Scientist: The target is a Micrococcales protein containing a bacteriophage CI repressor N-terminal domain, and our sequence may be just one domain of it. The site is mostly helical, bordered by loops and the chain's tail.

Target sequence: MTNGITPSVEEKIFSRQDLAERYGVPVQTISIWKQKGYGPRSFRAGKYTRYRLSDILAWEESQVDASE

Starting binder, a nanobody: QVQLQESGGGLVQAGGSLRLSCAASGRTRPFLYMGWYRQAPGKEREFVATIFLSGYTKYADSVKGRFTISRDNAKNTVYLQMNSLKPEDTAVYYCAAGTDPEGLRRPHREEAYDYWGQGTQVTVSS

This is the structural model for those sequences.
Amino acid sequence: MTNGITPSVEEKIFSRQDLAERYGVPVQTISIWKQKGYGPRSFRAGKYTRYRLSDILAWEESQVDASE
Amino acid sequence: QVQLQESGGGLVQAGGSLRLSCAASGRTRPFLYMGWYRQAPGKEREFVATIFLSGYTKYADSVKGRFTISRDNAKNTVYLQMNSLKPEDTAVYYCAAGTDPEGLRRPHREEAYDYWGQGTQVTVSS
Repeated sequence: MTNGITPSVEEKIFSRQDLAERYGVPVQTISIWKQKGYGPRSFRAGKYTRYRLSDILAWEESQVDASE
Repeated sequence: QVQLQESGGGLVQAGGSLRLSCAASGRTRPFLYMGWYRQAPGKEREFVATIFLSGYTKYADSVKGRFTISRDNAKNTVYLQMNSLKPEDTAVYYCAAGTDPEGLRRPHREEAYDYWGQGTQVTVSS
């Protein structure tokens, strides 16, 4: 609990390396997953592939109990 | 390297409450999911609850409404608040954690969890 002051938090942006660390896999695995359509939605920031925390969380939630 | 250490187990009368904690060491990033399993004498280990980094939770039907899982990512710790305890809740409770997103699809399966604690005994007397 903050001291009654909650600063505005910009959405956290993840690199491919950040996502790899989150999932405990090599960065190359993140690239392979993206090529196969597996993993969170990404976007481009210039040359770099980036991930919004909200998209990471949405994808993870879509995976829960997904025995489809 | 990575170690999970449970605490908070003990003896309690039926209807009572206990709070379990499980602290992780050897890893600075939070686990994608952390959870609890339990094993009564002569029975298979069974799923109790899991909590994801997103905050989403999943519970076994037998504990819904009585147990609440929570986590503190800064301390890399997961908690299990156990209320309205019954003698049937008597078991060794194990902390478990994983990072592979495939585990999100089947959080009830032990294979989803790469790390396990030593267990802490919970005994509920009638």

Colleague: All the structures and binding outcomes here are computed predictions, not measurements. Numbering runs sequentially along each chain, without an antibody scheme. Initially, the binder's CDR1 meets the target around E21 and Y23, CDR2 covers V64 and D65, and CDR3 reaches Y23, W33, W59 and Q63.

Scientist: Does F52I make this a better or a worse binder?

Colleague: A better binder, by prediction. In CDR2, F52 rests on the target's V64; isoleucine keeps that contact and adds E61, although binder R105 stops packing against Q63. The smaller, branched side chain may fit this helix more snugly. This candidate becomes the template, the design on which further edits are made.

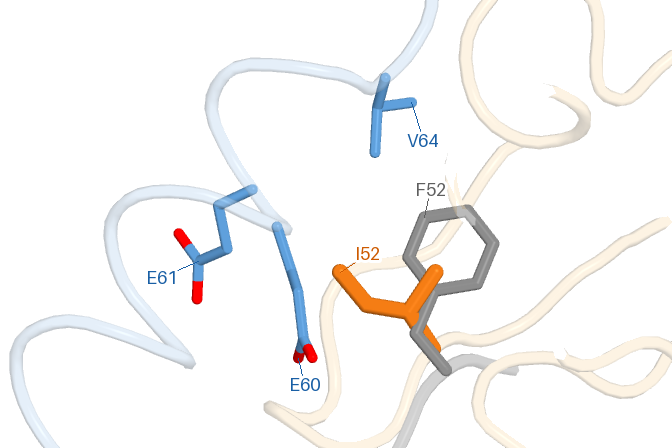
F52I beside target E60, E61 and V64, with the old side chain gray, the new one orange and target residues blue. Here and below, any dashes link polar atoms that lie close in one sampled model; a bond that most other predictions lack is treated as absent in the text.

Scientist: Is T99F+L104Q an upgrade or a downgrade?

Colleague: A large predicted downgrade. In the template's CDR3, T99 packs against target Y23 and hydrogen-bonds to its backbone, while L104 lies on E60, Q63 and V64. The candidate cannot be placed reliably, so its contacts are unknown, and neither edit can be blamed alone.

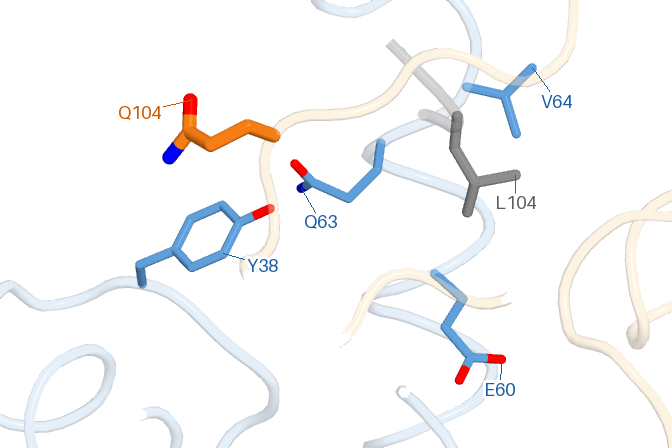
L104Q, overlaid on the template's pose, with target Y38, E60, Q63 and V64.

Scientist: Does R105M damage the interface?

Colleague: Yes, binding is expected to suffer. This CDR3 arginine lies against the target's A66 and S67, with a backbone hydrogen bond to S67. Methionine still touches S67 but leaves A66, and its backbone pairs with D65 instead. Losing a positive charge near this acidic stretch may be the cost.

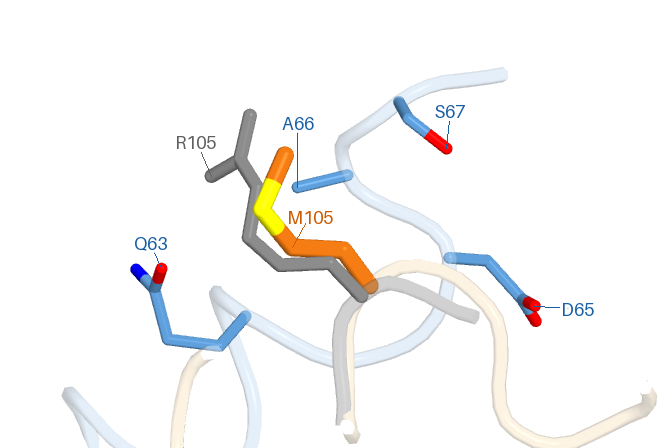
R105M with target Q63, D65, A66 and S67.

Scientist: Does T99D hurt or help?

Colleague: It hurts predicted binding. Threonine's packing and hydrogen bond with target Y23 disappear, and aspartate only grazes R22 and Y23. A carboxylate is costly to pull out of water, and it seems to find no compensating partner here.

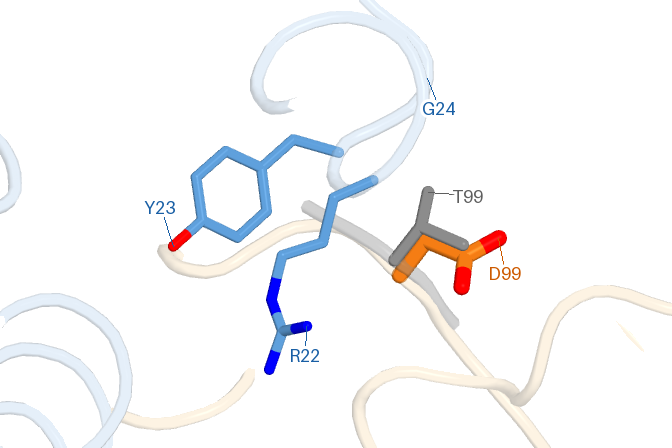
T99D with target R22, Y23 and G24.

Scientist: Does P107V gain or lose affinity against the template?

Colleague: It gains predicted affinity and becomes the template. In CDR3, proline rests on target D65, whereas valine merely brushes V64 and S67. Binder Y56 now packs against D65 and hydrogen-bonds to it, K58 trades its D65 salt bridge for contact with V64, and L104 loses its backbone bond to D65. Removing proline's constraint may let the interface resettle.

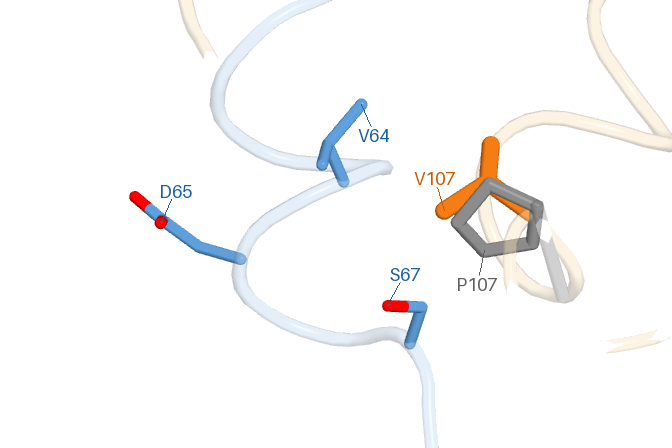
P107V with target V64, D65 and S67.

Scientist: Is the binder better or worse with L53F?

Colleague: Neither; it is predicted to stay comparable, so the template stands. This CDR2 leucine hardly reaches target R22, while phenylalanine sits against R22 and L57. Binder H108 loses contacts with S67 and E68, which may offset that gain.

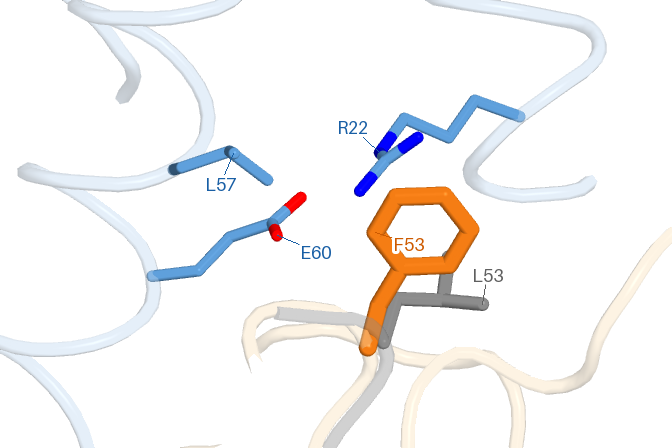
L53F with target R22, L57 and E60.

Scientist: Would S54V+V107W be an upgrade or a downgrade?

Colleague: A downgrade, as modelled. In CDR2, S54 touches target L57 and E61 and hydrogen-bonds to E61; valine keeps only L57. Tryptophan at 107 remains as peripheral as valine. Binder I52 and Y56 lose some packing along the helix, though T99 regains its hold on Y23. The two edits' effects cannot be separated.

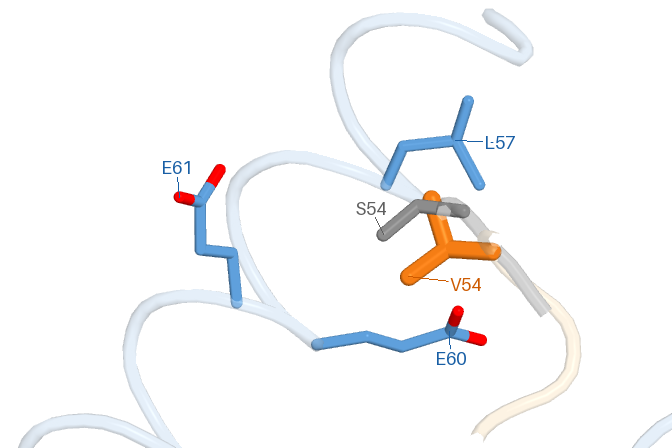
S54V with target L57, E60 and E61.

Scientist: With V107 in the template, does T99D damage the interface?

Colleague: Yes, predicted binding suffers again. Here threonine only skims target R22 and Y23, and aspartate skims Y23, so the contacts explain little. With no hydrogen bond to lose this time, the charge itself is the likelier problem.

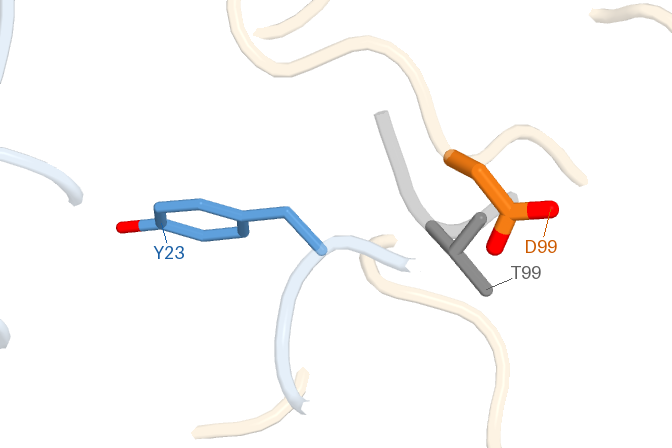
T99D with target Y23.

Scientist: Tell me whether H108Y hurts or helps.

Colleague: Neither, in the predictions. This CDR3 histidine lies on target S67 and E68 and hydrogen-bonds to the E68 backbone; tyrosine keeps only S67. In possible compensation, binder K58 swaps its S67 hydrogen bond for a D65 salt bridge, and R105 gains a hydrogen bond to Q63. The template keeps histidine.

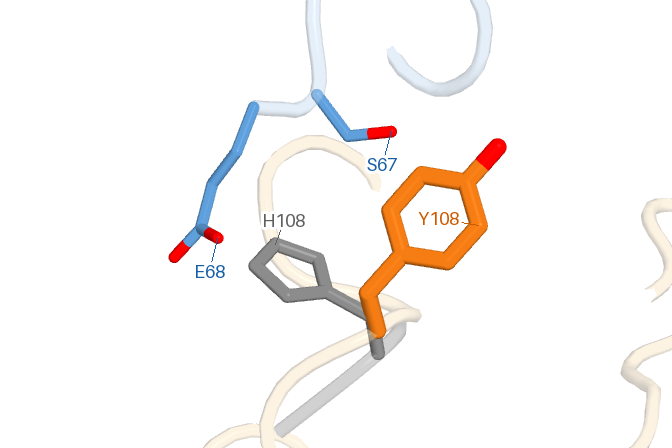
H108Y with target S67 and E68.

Scientist: Is affinity gained or lost with R105G?

Colleague: Computed affinity is lost. Arginine packs against target Q63, which glycine scarcely reaches, and binder K58 and H108 lose their hydrogen bonds to S67 and E68. Glycine removes both bulk and charge, and may also loosen the loop.

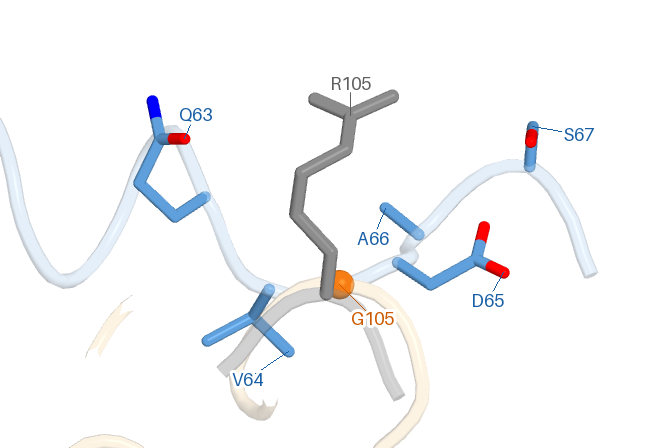
R105G with target Q63, V64, D65, A66 and S67.

Scientist: Does Y56H give a better or a worse binder?

Colleague: A comparable one, by prediction, and tyrosine stays. Both rings at this CDR2 position cover target E61 and V64 and hydrogen-bond to D65. Histidine gives up only the packing against D65, so a smaller polar ring appears to do much the same job.

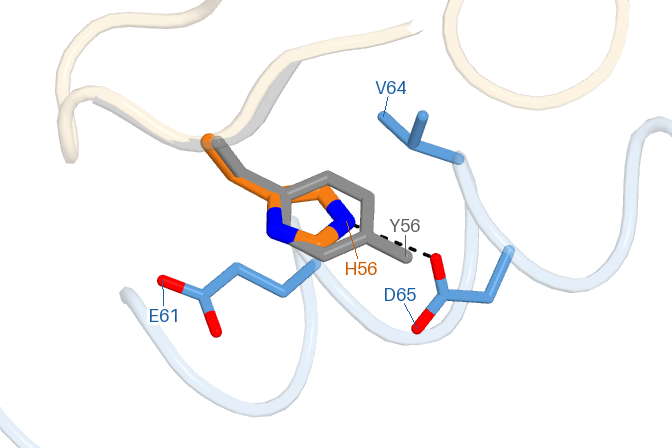
Y56H with target E61, V64 and D65.

Scientist: And T57A, upgrade or downgrade?

Colleague: A predicted sideways move, not carried forward. Neither threonine nor alanine makes lasting contact with the target from this CDR2 position, which probably explains the indifference.

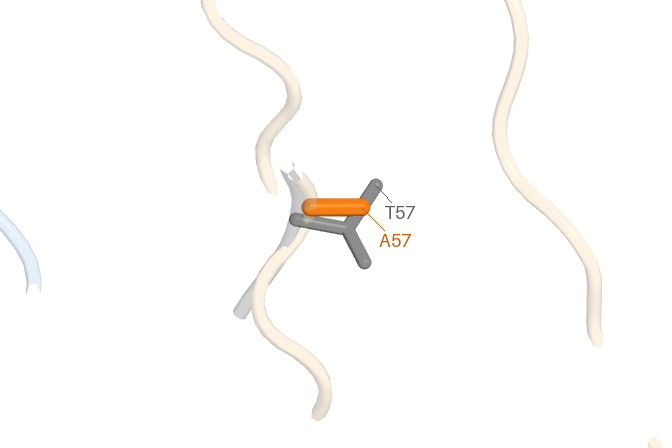
T57A, with no target residue near enough to be drawn.

Scientist: Would R29T+H108P damage the interface?

Colleague: Yes, binding is predicted to suffer badly. In CDR1, R29 forms a salt bridge with target E21, while threonine only grazes E21 and R22. Proline at 108 gives up histidine's packing and its hydrogen bond to E68, although binder V107 gains a backbone bond to S67. Two separate patches weaken together, and each edit's share is unknown.

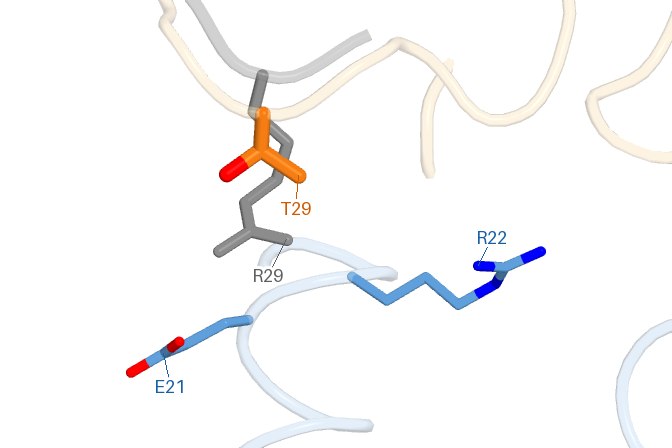
R29T with target E21 and R22.

Scientist: Does R105Y help or hurt?

Colleague: It hurts modelled binding. Arginine's packing against target Q63 gives way to a hydrogen bond between their backbones, and binder H108 loses its bond to E68. Methionine, glycine and tyrosine all fall short here, suggesting that arginine's charge matters beyond its size.

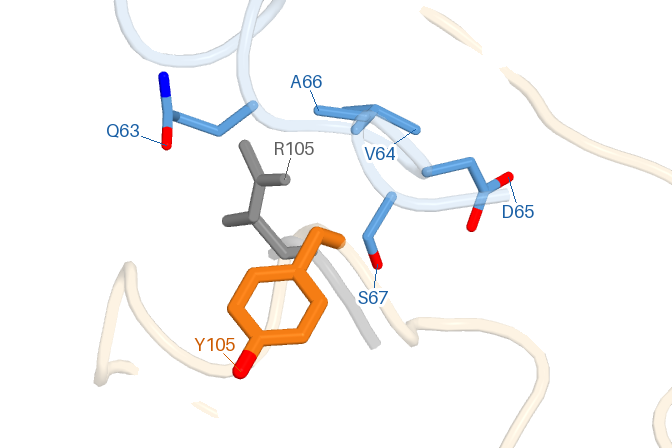
R105Y with target Q63, V64, D65, A66 and S67.

Scientist: Does the L32D+E102R candidate gain or lose affinity?

Colleague: It is expected to lose affinity. In CDR1, L32 nestles against target Y23 and E60, whereas aspartate only brushes R22 and Y23. In CDR3, arginine at 102 lies against W33 and Y38, where glutamate hardly reached Y38. Binder R29 also leaves E21 for the R22 backbone. An acid near E60 may outweigh the new packing, but neither edit is isolated.

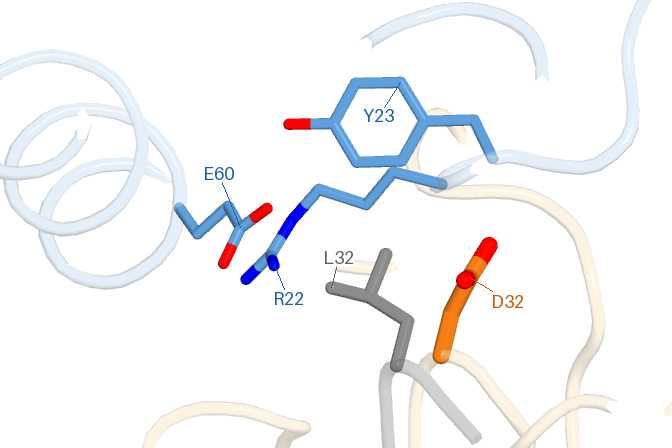
L32D with target R22, Y23 and E60.

Scientist: Would S54D make the binder better or worse?

Colleague: Neither; predicted binding stays comparable, and serine remains. Aspartate keeps target L57 but replaces the E61 hydrogen bond with a close approach of like charges. Binder R29 loses its E21 salt bridge, and L32 leaves E60. The contacts don't explain why this costs so little.

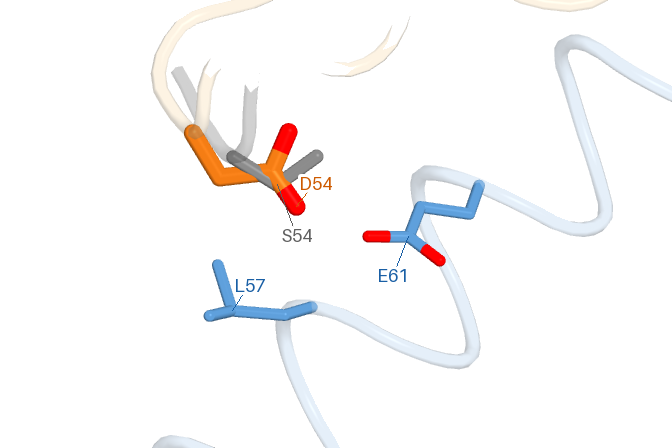
S54D with target L57 and E61.

Scientist: Is S54F an upgrade or a downgrade?

Colleague: A large downgrade in predicted binding. Phenylalanine loses serine's hold on target E61 and only skims L57 and E60. Binder I52 comes away from E60 and E61, and Y56 from E61, despite new bonds from R27 and T99 to the target's R22 and Y23 backbone. The ring probably lacks room and displaces CDR2 along the helix.

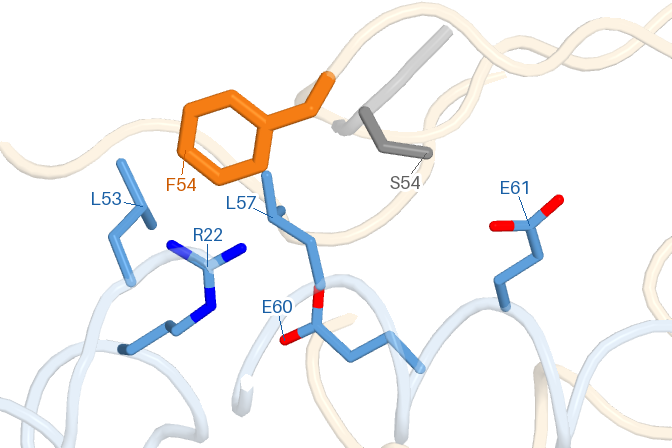
S54F with the target's R22, L53, L57, E60 and E61.

Scientist: Does E102M harm the interface?

Colleague: No, binding is expected to hold, and the template is unchanged. Glutamate has only slight contact with target Y38, while methionine makes a backbone hydrogen bond to it. The negative charge at 102 seems dispensable.

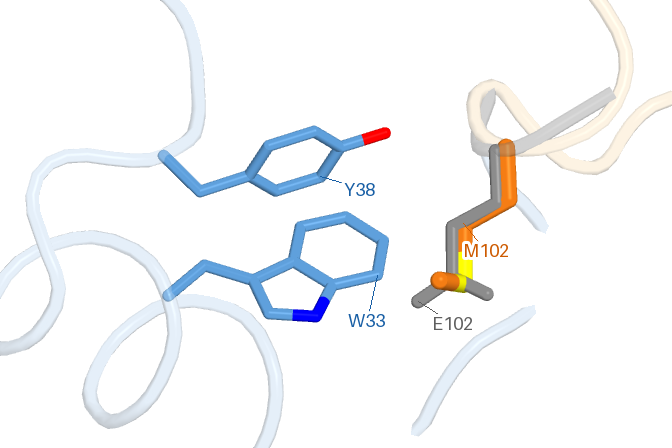
E102M with target W33 and Y38.

Scientist: Does T99L+L104Y hurt or help?

Colleague: It helps predicted binding, and this candidate becomes the template. Leucine at 99, like threonine, hardly meets target Y23. Tyrosine at 104 keeps leucine's contacts with E60, Q63 and V64 and extends to Y23 and W59. Binder P101 adds V25, and R105 and V107 gain backbone bonds to S67, while R29 loses its E21 salt bridge and L32 leaves E60. Aromatic packing plausibly drives the gain, though neither edit appears alone.

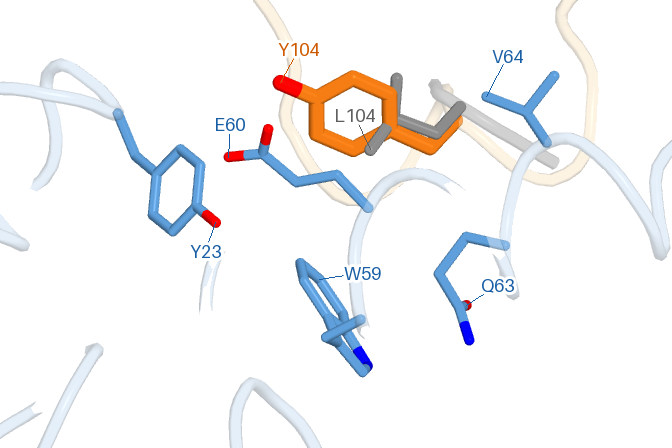
L104Y with target Y23, W59, E60, Q63 and V64.

Scientist: Which candidate ranks best overall?

Colleague: The one carrying F52I+T99L+L104Y+P107V. It is predicted to bind far better than the start, with a confidently modelled interface.

Final sequence: QVQLQESGGGLVQAGGSLRLSCAASGRTRPFLYMGWYRQAPGKEREFVATIILSGYTKYADSVKGRFTISRDNAKNTVYLQMNSLKPEDTAVYYCAAGLDPEGYRRVHREEAYDYWGQGTQVTVSS

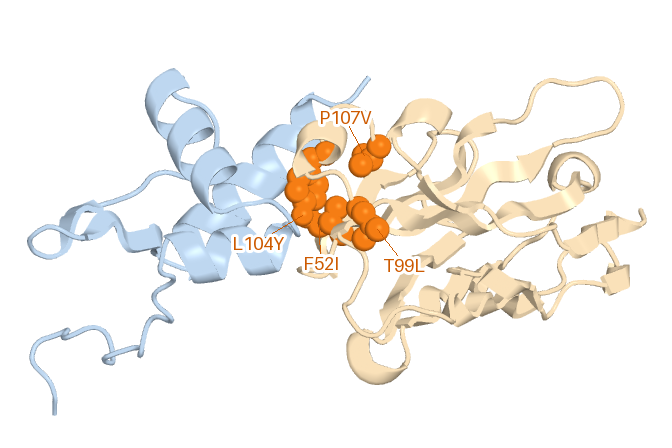
The whole final complex, with the target pale blue, the binder pale orange and side chains that differ from the start as orange spheres.

Scientist: So what does this target want from a binder?

Colleague: The predictions favor nonpolar and aromatic cover for the target's Y23, W33, W59 and V64. In the binder, that means leucine at 32, isoleucine over phenylalanine at 52, proline at 101, and tyrosine at 104, seen together with leucine at 99. Along the acidic helix and tail, they favor a hydrogen-bonding ring at 56, arginine at 105, and valine over proline at 107. Position 54 does best small and polar, while 53, 57, 102 and 108 each tolerate some change.

They disfavor aspartate at 99, a bulky ring at 54 and uncharged replacements at 105. T99F+L104Q, R29T+H108P, S54V+V107W and L32D+E102R are also best avoided, though that evidence applies only to the pairs.